# Side-chain swaps in a minibinder against a maltose/galactoside acetyltransferase domain

The site on this maltose/galactoside acetyltransferase domain-containing protein poses a mixed chemical problem. It is built mostly from loops, where aromatic and aliphatic side chains lie among polar groups and exposed backbone. A binder has to cover the nonpolar surface while compensating any polar groups it cuts off from water.

Target sequence: MKTEREKMIAGEPYNPKDPELVSGMKAVRDKITTFNHSAHGDSATRKKMLDDIFGTCGPDCYIEPPLSVDYGFNIHLGRNVYANFNCVFLDCAPITIGDDTMFGPNVQVYTASHPLDAVQRCSGVEFAKPITIGKMCWIGGGAILCPGITIGDRAVVAAGAVVTKDVPADVLVGGNPAKLIKHIPPPTNQAAQ

Starting design, a helical minibinder of 63 residues: SSEAEEQLIMIMAGELYRRYKHMGRSVRAFRRYFKYVFGEEHEYLFYKFLDENNISLEDNGND

The two are predicted to dock like this:
């Protein structure tokens, strides 16, 4: 039989009040509280805290507090990921973020949702779909990333955008819902530096 | 470009500058990436951003 955690990770309807899931959320809350009150300028200590919070946290990642997560263990950062103030990573499903990706402030990454059917929604069931963000992306401040999307490498999400569909590599998208603004030319060594 | 689009780009320039400053990268590296993302037609907004924030183009950082 699948546990509620196994259902959640598989993208099936699950009970968020399951004791294992509630315990996991409680455990990470203490760690997040400590991180969010950490001293300014102590980036080595902050990095060690992030290593303990996230499922994977590559070298040279830097996150400005405050940070909000659901579980922490479903968040996987590559190398040199940067996030500014007030980012929210609701990791009821895996959130995977590639190397060298940066987030502006107040970016909201939502893997969880509820059924549109009111009776099902009132029963308390949730479901989650993973969000995958490629490498060298720029997620503008205030953007909202909806469940189940993939953002391709080097894509740029304009500030305040609401991303409801996959974003190809090498584009700039914006608006609510986000739409293509332009294609970004292939990088050269000079542009990438 | 509309006024709203220009204001959005100026906000994003601020985000980008803070990231480049955190990395210890030069203002010229910041300019290259700005132009890469927004294109030559918006480069005037990069210089407007420098002027409004008293930032020197000659800041070499760690490049």
């Amino acid at each position: 039989m699948k546990t509620e955690r196994e259902k959640m990770i598989a993208g099936e309807p699950y009970n968020p009040k399951d004791p294992e899931l509630v315990s996991g959320m409680k455990a990470v809350r203490d760690k997040i509280t400590t991180f969010n009150h950490s001293a300014h300028g102590d980036s080595a200590t902050r990095k060690k805290m992030l290593d303990d919070i996230f499922g994977t946290c590559g070298p040279d990642c830097y996150i400005e507090p405050p940070l909000s997560v659901d579980y922490g263990f479903n968040i996987h950062l590559g190398r040199n990921v940067y996030a500014n103030f007030n980012c929210v990573f609701l990791d009821c499903a895996p959130i995977t973020i590639g190397d060298d990706t940066m987030f502006g402030p107040n970016v909201q990454v939502y893997t969880a949702s509820h059924p549109l059917d009111a009776v099902q929604r009132c029963s308390g069931v949730e479901f989650a779909k993973p969000i995958t963000i490629g490498k060298m992306c720029w997620i503008g401040g205030g953007a909202i990333l909806c469940p189940g999307i993939t953002i391709g490498d080097r894509a740029v999400v304009a500030a305040g955008a609401v991303v409801t569909k996959d974003v190809p590599a090498d584009v700039l998208v914006g608006g609510n819902p986000a739409k293509l603004i332009k294609h970004i030319p292939p990088p050269t060594n000079q542009a990438a530096q | 470009s509309s006024e709203a689009e220009e204001q959005l780009i100026m906000i994003m320039a601020g985000e980008l500058y803070r990231r480049y400053k955190h990395m210890g990268r030069s203002v010229r590296a910041f300019r290259r990436y700005f132009k890469y993302v927004f294109g030559e037609e918006h480069e005037y907004l990069f210089y407007k951003f420098l002027d409004e924030n008293n930032i020197s183009l000659e800041d070499n950082g760690n490049d």

All structures and outcomes described here are computed predictions, not measurements, and real binding may differ. Each candidate is made from the best design so far, called the template, and is compared with it.

## 1. Y33→F

With Y33→F in place, the binder is predicted to hold the target much more loosely. In the template, Y33 on the binder's second helix rests against target M102 and W138. Phenylalanine keeps the ring and lacks only the hydroxyl, yet the candidate has no reliable placement on the target. The hydroxyl may matter, but the tyrosine's contacts do not show why.

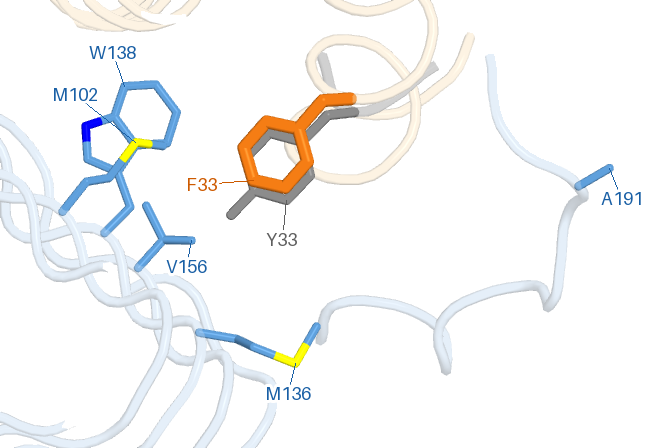
Y33→F near target M102 and W138, with the old side chain in gray, the new one in orange and target residues in blue. These views use one predicted model apiece and draw its polar contacts as dashes; the text follows the consensus of the predictions, so the two can differ.

## 2. L8→E and Y33→F

Introduced into the template, L8→E and Y33→F produce a large loss in predicted binding. Binder L8, on the first helix, normally touches target A159, a nonpolar partner that offers little to a carboxylate. The modelled complex becomes uncertain, but Y33→F does that alone, so the effect of the glutamate is unknown.

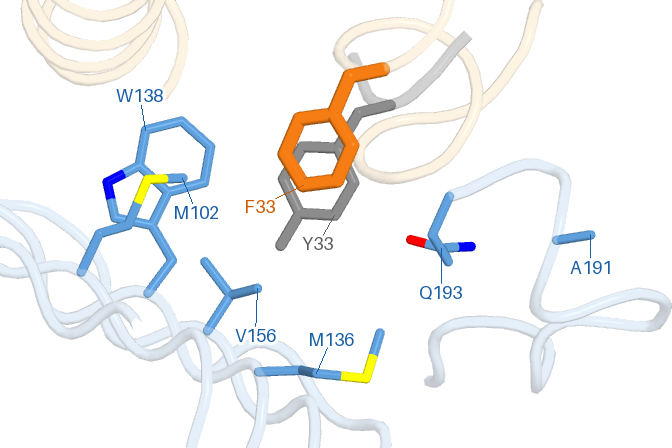
The Y33→F swap of this pair, with target M102, W138 and V156.

## 3. H22→V

Here H22→V lowers predicted binding. Binder H22, on the first helix, lies against the rings of target Y62 and Y82, whereas valine makes no lasting contact. Its short, branched side chain probably cannot reach the tyrosines as the flat imidazole does.

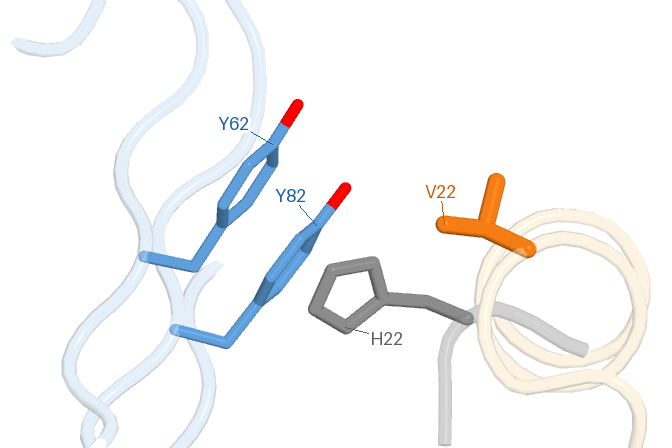
H22→V beside target Y62 and Y82.

## 4. R19→M and R25→T

Once R19→M and R25→T are made, the binder is expected to bind far more weakly. In the template, R19 on the first helix hydrogen-bonds to target N80 and lies along Y82 and M102, while R25 in the following binder loop bonds to the backbone of target Q193. Both long hydrogen-bond donors are removed, and no dependable binding mode remains. Either swap, or both, could be responsible.

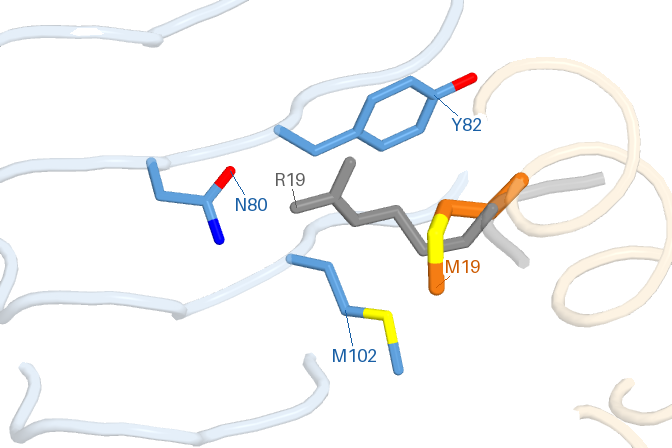
R19→M with target N80, Y82 and M102.

## 5. E15→L

In the template, E15→L produces a large drop in computed binding. Binder E15, on the first helix, fits against target P105 and G140 and hydrogen-bonds to W138 and the backbone of G141. Leucine can make neither bond, and the candidate's position becomes uncertain. This glycine-rich stretch of the target appears to need a polar partner.

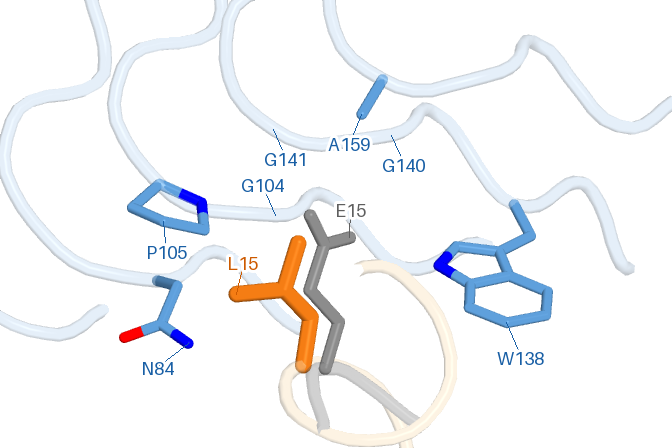
E15→L among target P105, W138, G140 and G141.

## 6. R18→K

Here R18→K raises predicted binding, and the candidate becomes the template. Arginine at this first-helix position only grazes target N84. Lysine forms a salt bridge with target E64, hydrogen-bonds to N84 and lies against N84 and F85. Binder E15 also gains contact with target G104. Since both side chains are positive, the benefit probably comes from fit, with the compact amine suiting this spot better than the broad guanidinium group.

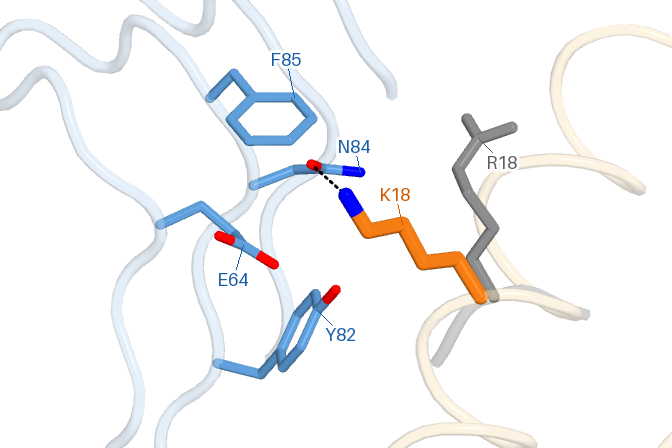
R18→K with target E64, N84 and F85.

## 7. K18→P

With K18→P in place, the modelled binder holds the target far more loosely. Proline removes the amine that pairs with target E64 and N84, and the candidate finds no convincing arrangement on the target. Proline also lacks a backbone amide hydrogen, so it may distort the helix that carries much of the interface. The template keeps K18.

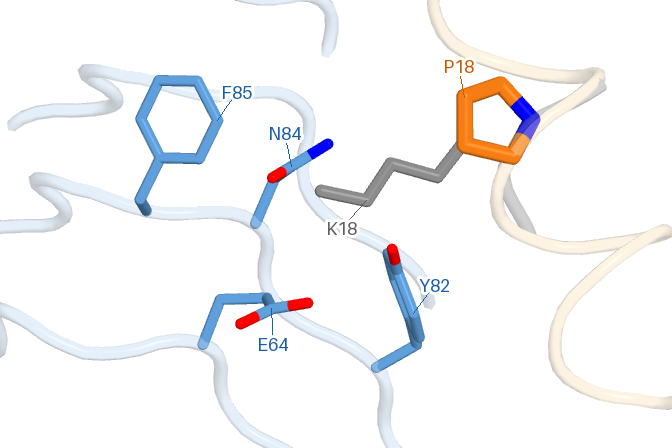
K18→P with target E64, N84 and F85.

## 8. M12→Y and Y36→A

Introduced together, M12→Y and Y36→A produce a large loss in expected binding. Binder M12, on the first helix, nestles against target W138, A158 and A159. Binder Y36, on the second, covers target I184, P187 and A191. The candidate cannot be placed with any certainty. A rigid ring may crowd the first site and alanine may leave the second uncovered, but the two effects cannot be separated.

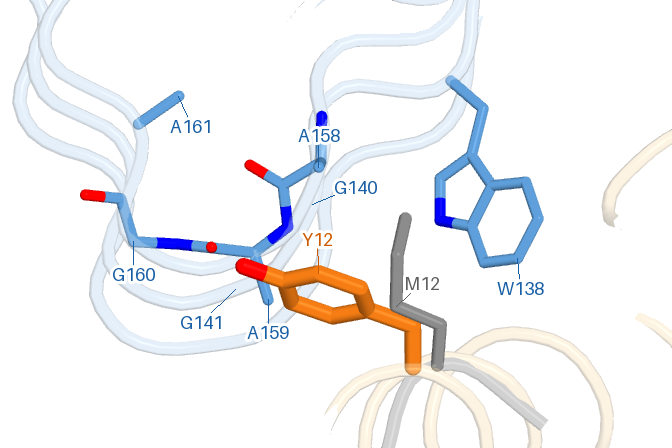
M12→Y, with the variant laid onto the earlier design's pose, near target W138, A158 and A159.

## 9. L16→I

Here L16→I lowers computed binding. Both isomers touch target W138 from the first helix, and binder R19 even gains a hydrogen bond to the backbone of target N80, so the contacts do not explain the loss. One possibility is that isoleucine, which branches next to the backbone, suits the helix less well.

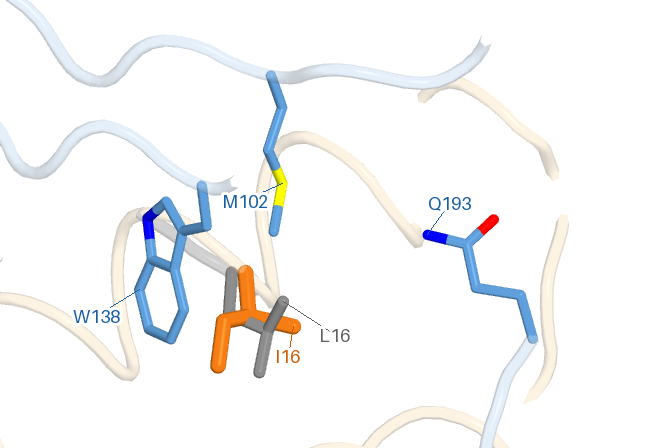
L16→I near target M102 and W138.

## 10. R19→Y

Once R19→Y is made, the binder is predicted to bind more tightly, and the swap joins K18 in the template. Before the swap, R19 lies against target Y82 and M102 and hydrogen-bonds to the backbone of D100. Tyrosine gives up that bond and keeps both packing partners. An aromatic ring plausibly matches a tyrosine and a methionine better than a flexible, charged chain does, and costs less to remove from water.

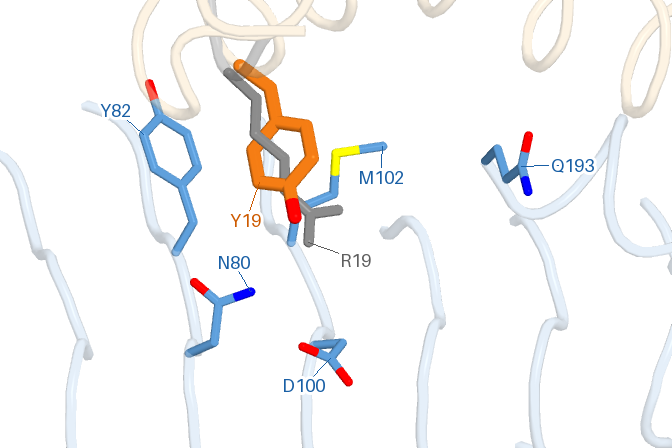
R19→Y with target Y82, D100 and M102.

## 11. M12→F

Introduced into the template, M12→F produces a steep fall in predicted binding. Methionine's fit against target W138, A158 and A159 gives way to a poorly defined complex. Phenylalanine is also nonpolar, so shape is the likelier problem: a slim, flexible chain can settle beside the tryptophan where a ring may not. The earlier tyrosine at this position is consistent with that reading.

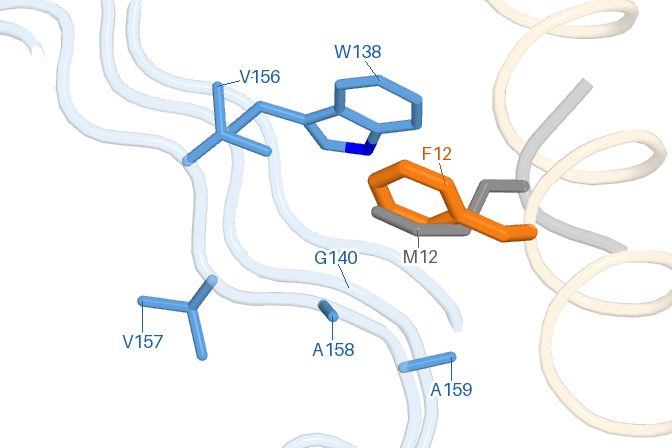
M12→F beside target W138, A158 and A159.

## 12. E15→M and Y36→L

Here E15→M and Y36→L sharply lower modelled binding, leaving the binder's position unresolved. Methionine approximates the length of binder E15 but cannot reproduce its hydrogen bonds to target W138 and the G141 backbone. Binder Y36 touches only target I184 in this template. The result resembles that of E15→L, which casts suspicion on position 15, although a cost from Y36→L cannot be excluded.

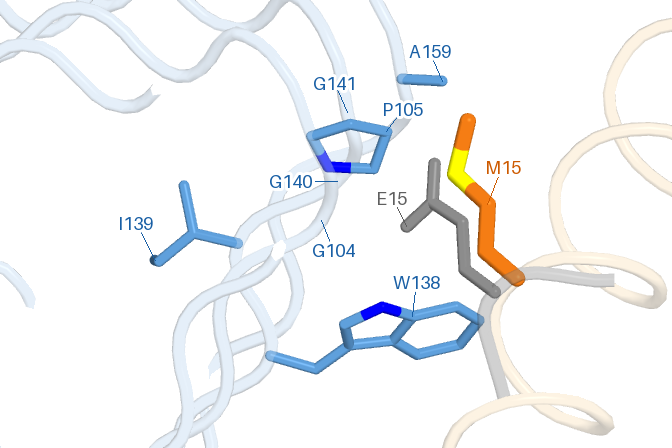
E15→M among target G104, P105, W138 and G141.

## 13. Y36→R and N62→P

With Y36→R and N62→P in place, the binder is expected to hold the target more tightly, and both swaps are carried forward. Where tyrosine touches target I184, arginine extends along P185 and P187 and hydrogen-bonds to the P185 backbone. A proline-rich stretch offers carbonyls and nonpolar rings, which may suit a long donor side chain. Binder position 62, in the terminal loop, has no stable target contact before or after. The contacts point to R36, but neither swap is tested alone.

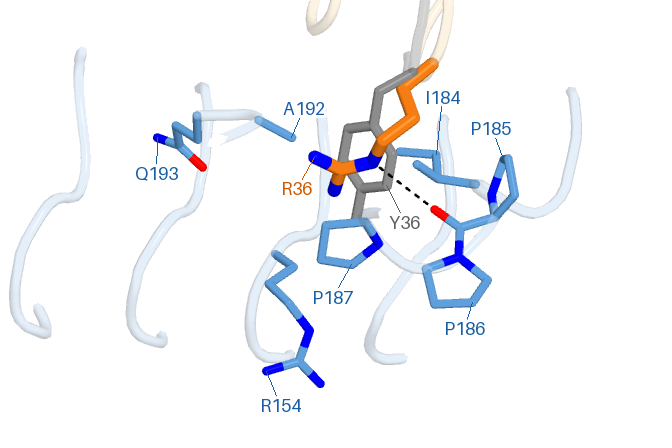
Y36→R alongside target I184, P185 and P187.

## 14. G61→D

Added to the template, G61→D produces essentially no change in predicted binding and is not retained. Neither glycine nor aspartate engages the target persistently from the binder's terminal loop, so the new charge probably stays in solvent.

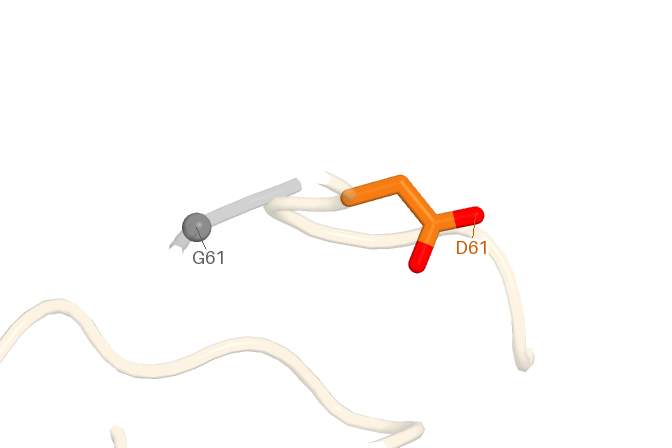
G61→D, with the old binder laid onto the new pose and no target residue close enough to draw.

## 15. Y20→R and R25→H

Here Y20→R and R25→H greatly lower expected binding. In the template, Y20 on the first helix only brushes target Q193, while binder R25 hydrogen-bonds to the backbone of target A191 and Q193. Neither replacement keeps a hold on the target. Histidine may be too short to reach the target's tail, though the loss of the ring at position 20 could also contribute.

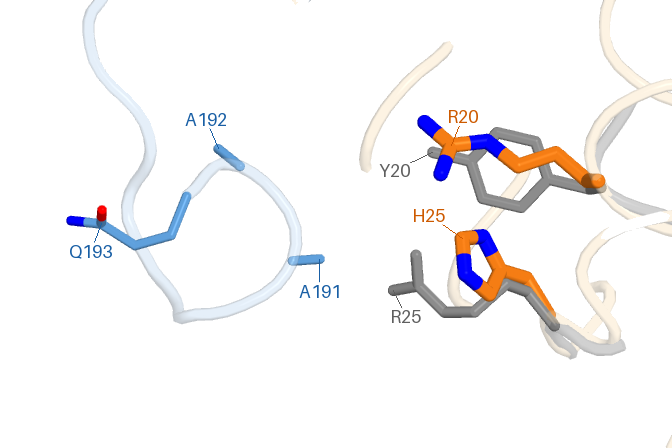
R25→H and Y20→R near target A191, A192 and Q193.

## 16. M23→K and V27→L

Once M23→K and V27→L are made, the binder is predicted to bind about as before, and the template stays unchanged. At position 23 on the first helix, methionine's packing against target N80 is exchanged for a hydrogen bond from lysine, perhaps an even trade. Position 27 on the second helix has no regular target partner as either valine or leucine.

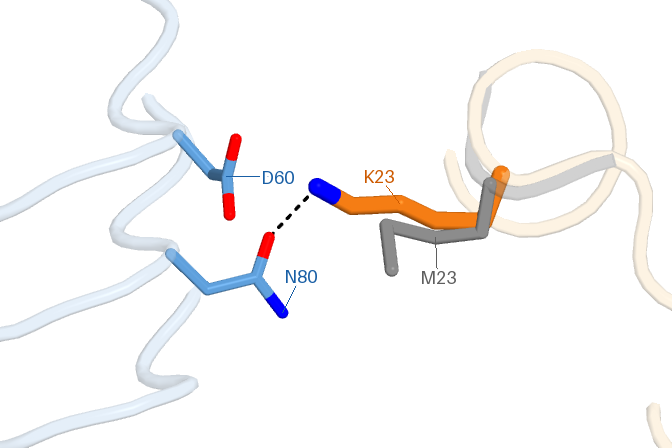
M23→K with target D60 and N80.

## 17. E15→T and M23→L

Introduced into the template, E15→T and M23→L produce a loss in computed binding. Threonine still touches target P105 but lacks glutamate's contacts with G104 and G140 and its hydrogen bonds to W138 and the G141 backbone. Binder L23 only skims target N80. Polarity without reach seems insufficient at position 15, although the leucine may share the cost.

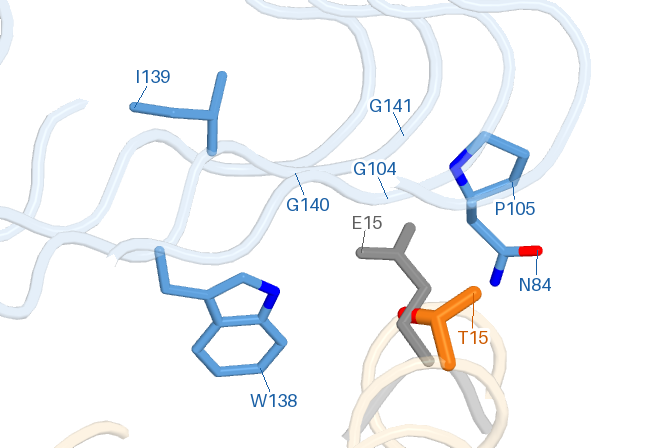
E15→T among target P105, W138, G140 and G141.

## 18. F30→M

Here F30→M raises predicted binding, and the swap is kept. Neither side chain at this second-helix position is in sustained contact with the target, so the contacts do not account for the gain. Methionine may alter how the binder's helices sit together, but that is conjecture.

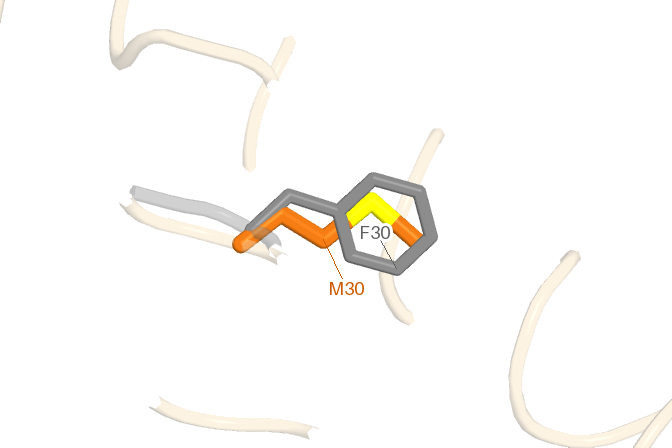
F30→M, with no target residue near enough to be drawn.

## The resulting design and what the target asks of a binder

The best design overall carries R18→K, R19→Y, F30→M, Y36→R and N62→P. It is predicted to bind far better than the starting design, and its interface is modelled with confidence.

Final sequence: SSEAEEQLIMIMAGELYKYYKHMGRSVRAMRRYFKRVFGEEHEYLFYKFLDENNISLEDNGPD

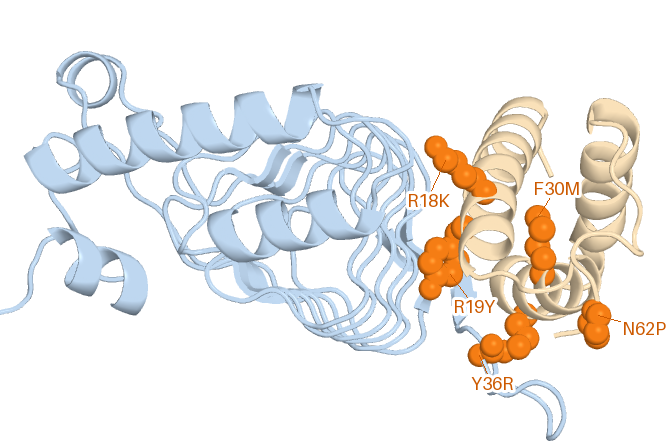
The whole final complex, with the target in pale blue, the binder in pale orange and side chains that differ from the start as orange spheres.

The predictions favor a binder that surrounds target W138 with closely fitted side chains, here M12 and L16 from the first helix and Y33 and F38 from the second. Binder L8 and V37 extend this nonpolar cover to target A159 and V156, respectively. Position 15 appears to need a hydrogen-bond acceptor with glutamate's reach, to meet target W138 and the G141 backbone.

Further along the first helix, the predictions favor lysine at 18 for target E64 and N84, tyrosine at 19 for Y82 and M102, and histidine at 22 for Y62 and Y82. Arginines at binder positions 25 and 36 appear to suit the target's tail, though the evidence comes only from paired swaps and R25 is not among the final contacts. Methionine is favored over phenylalanine at 30, for reasons that remain unclear.

The predictions argue against aromatic rings at binder position 12, nonpolar or short side chains at 15, proline at 18 and valine at 22. Around target W138, even swaps as conservative as L16→I and Y33→F weaken predicted binding, so chemical similarity alone is a poor guide there.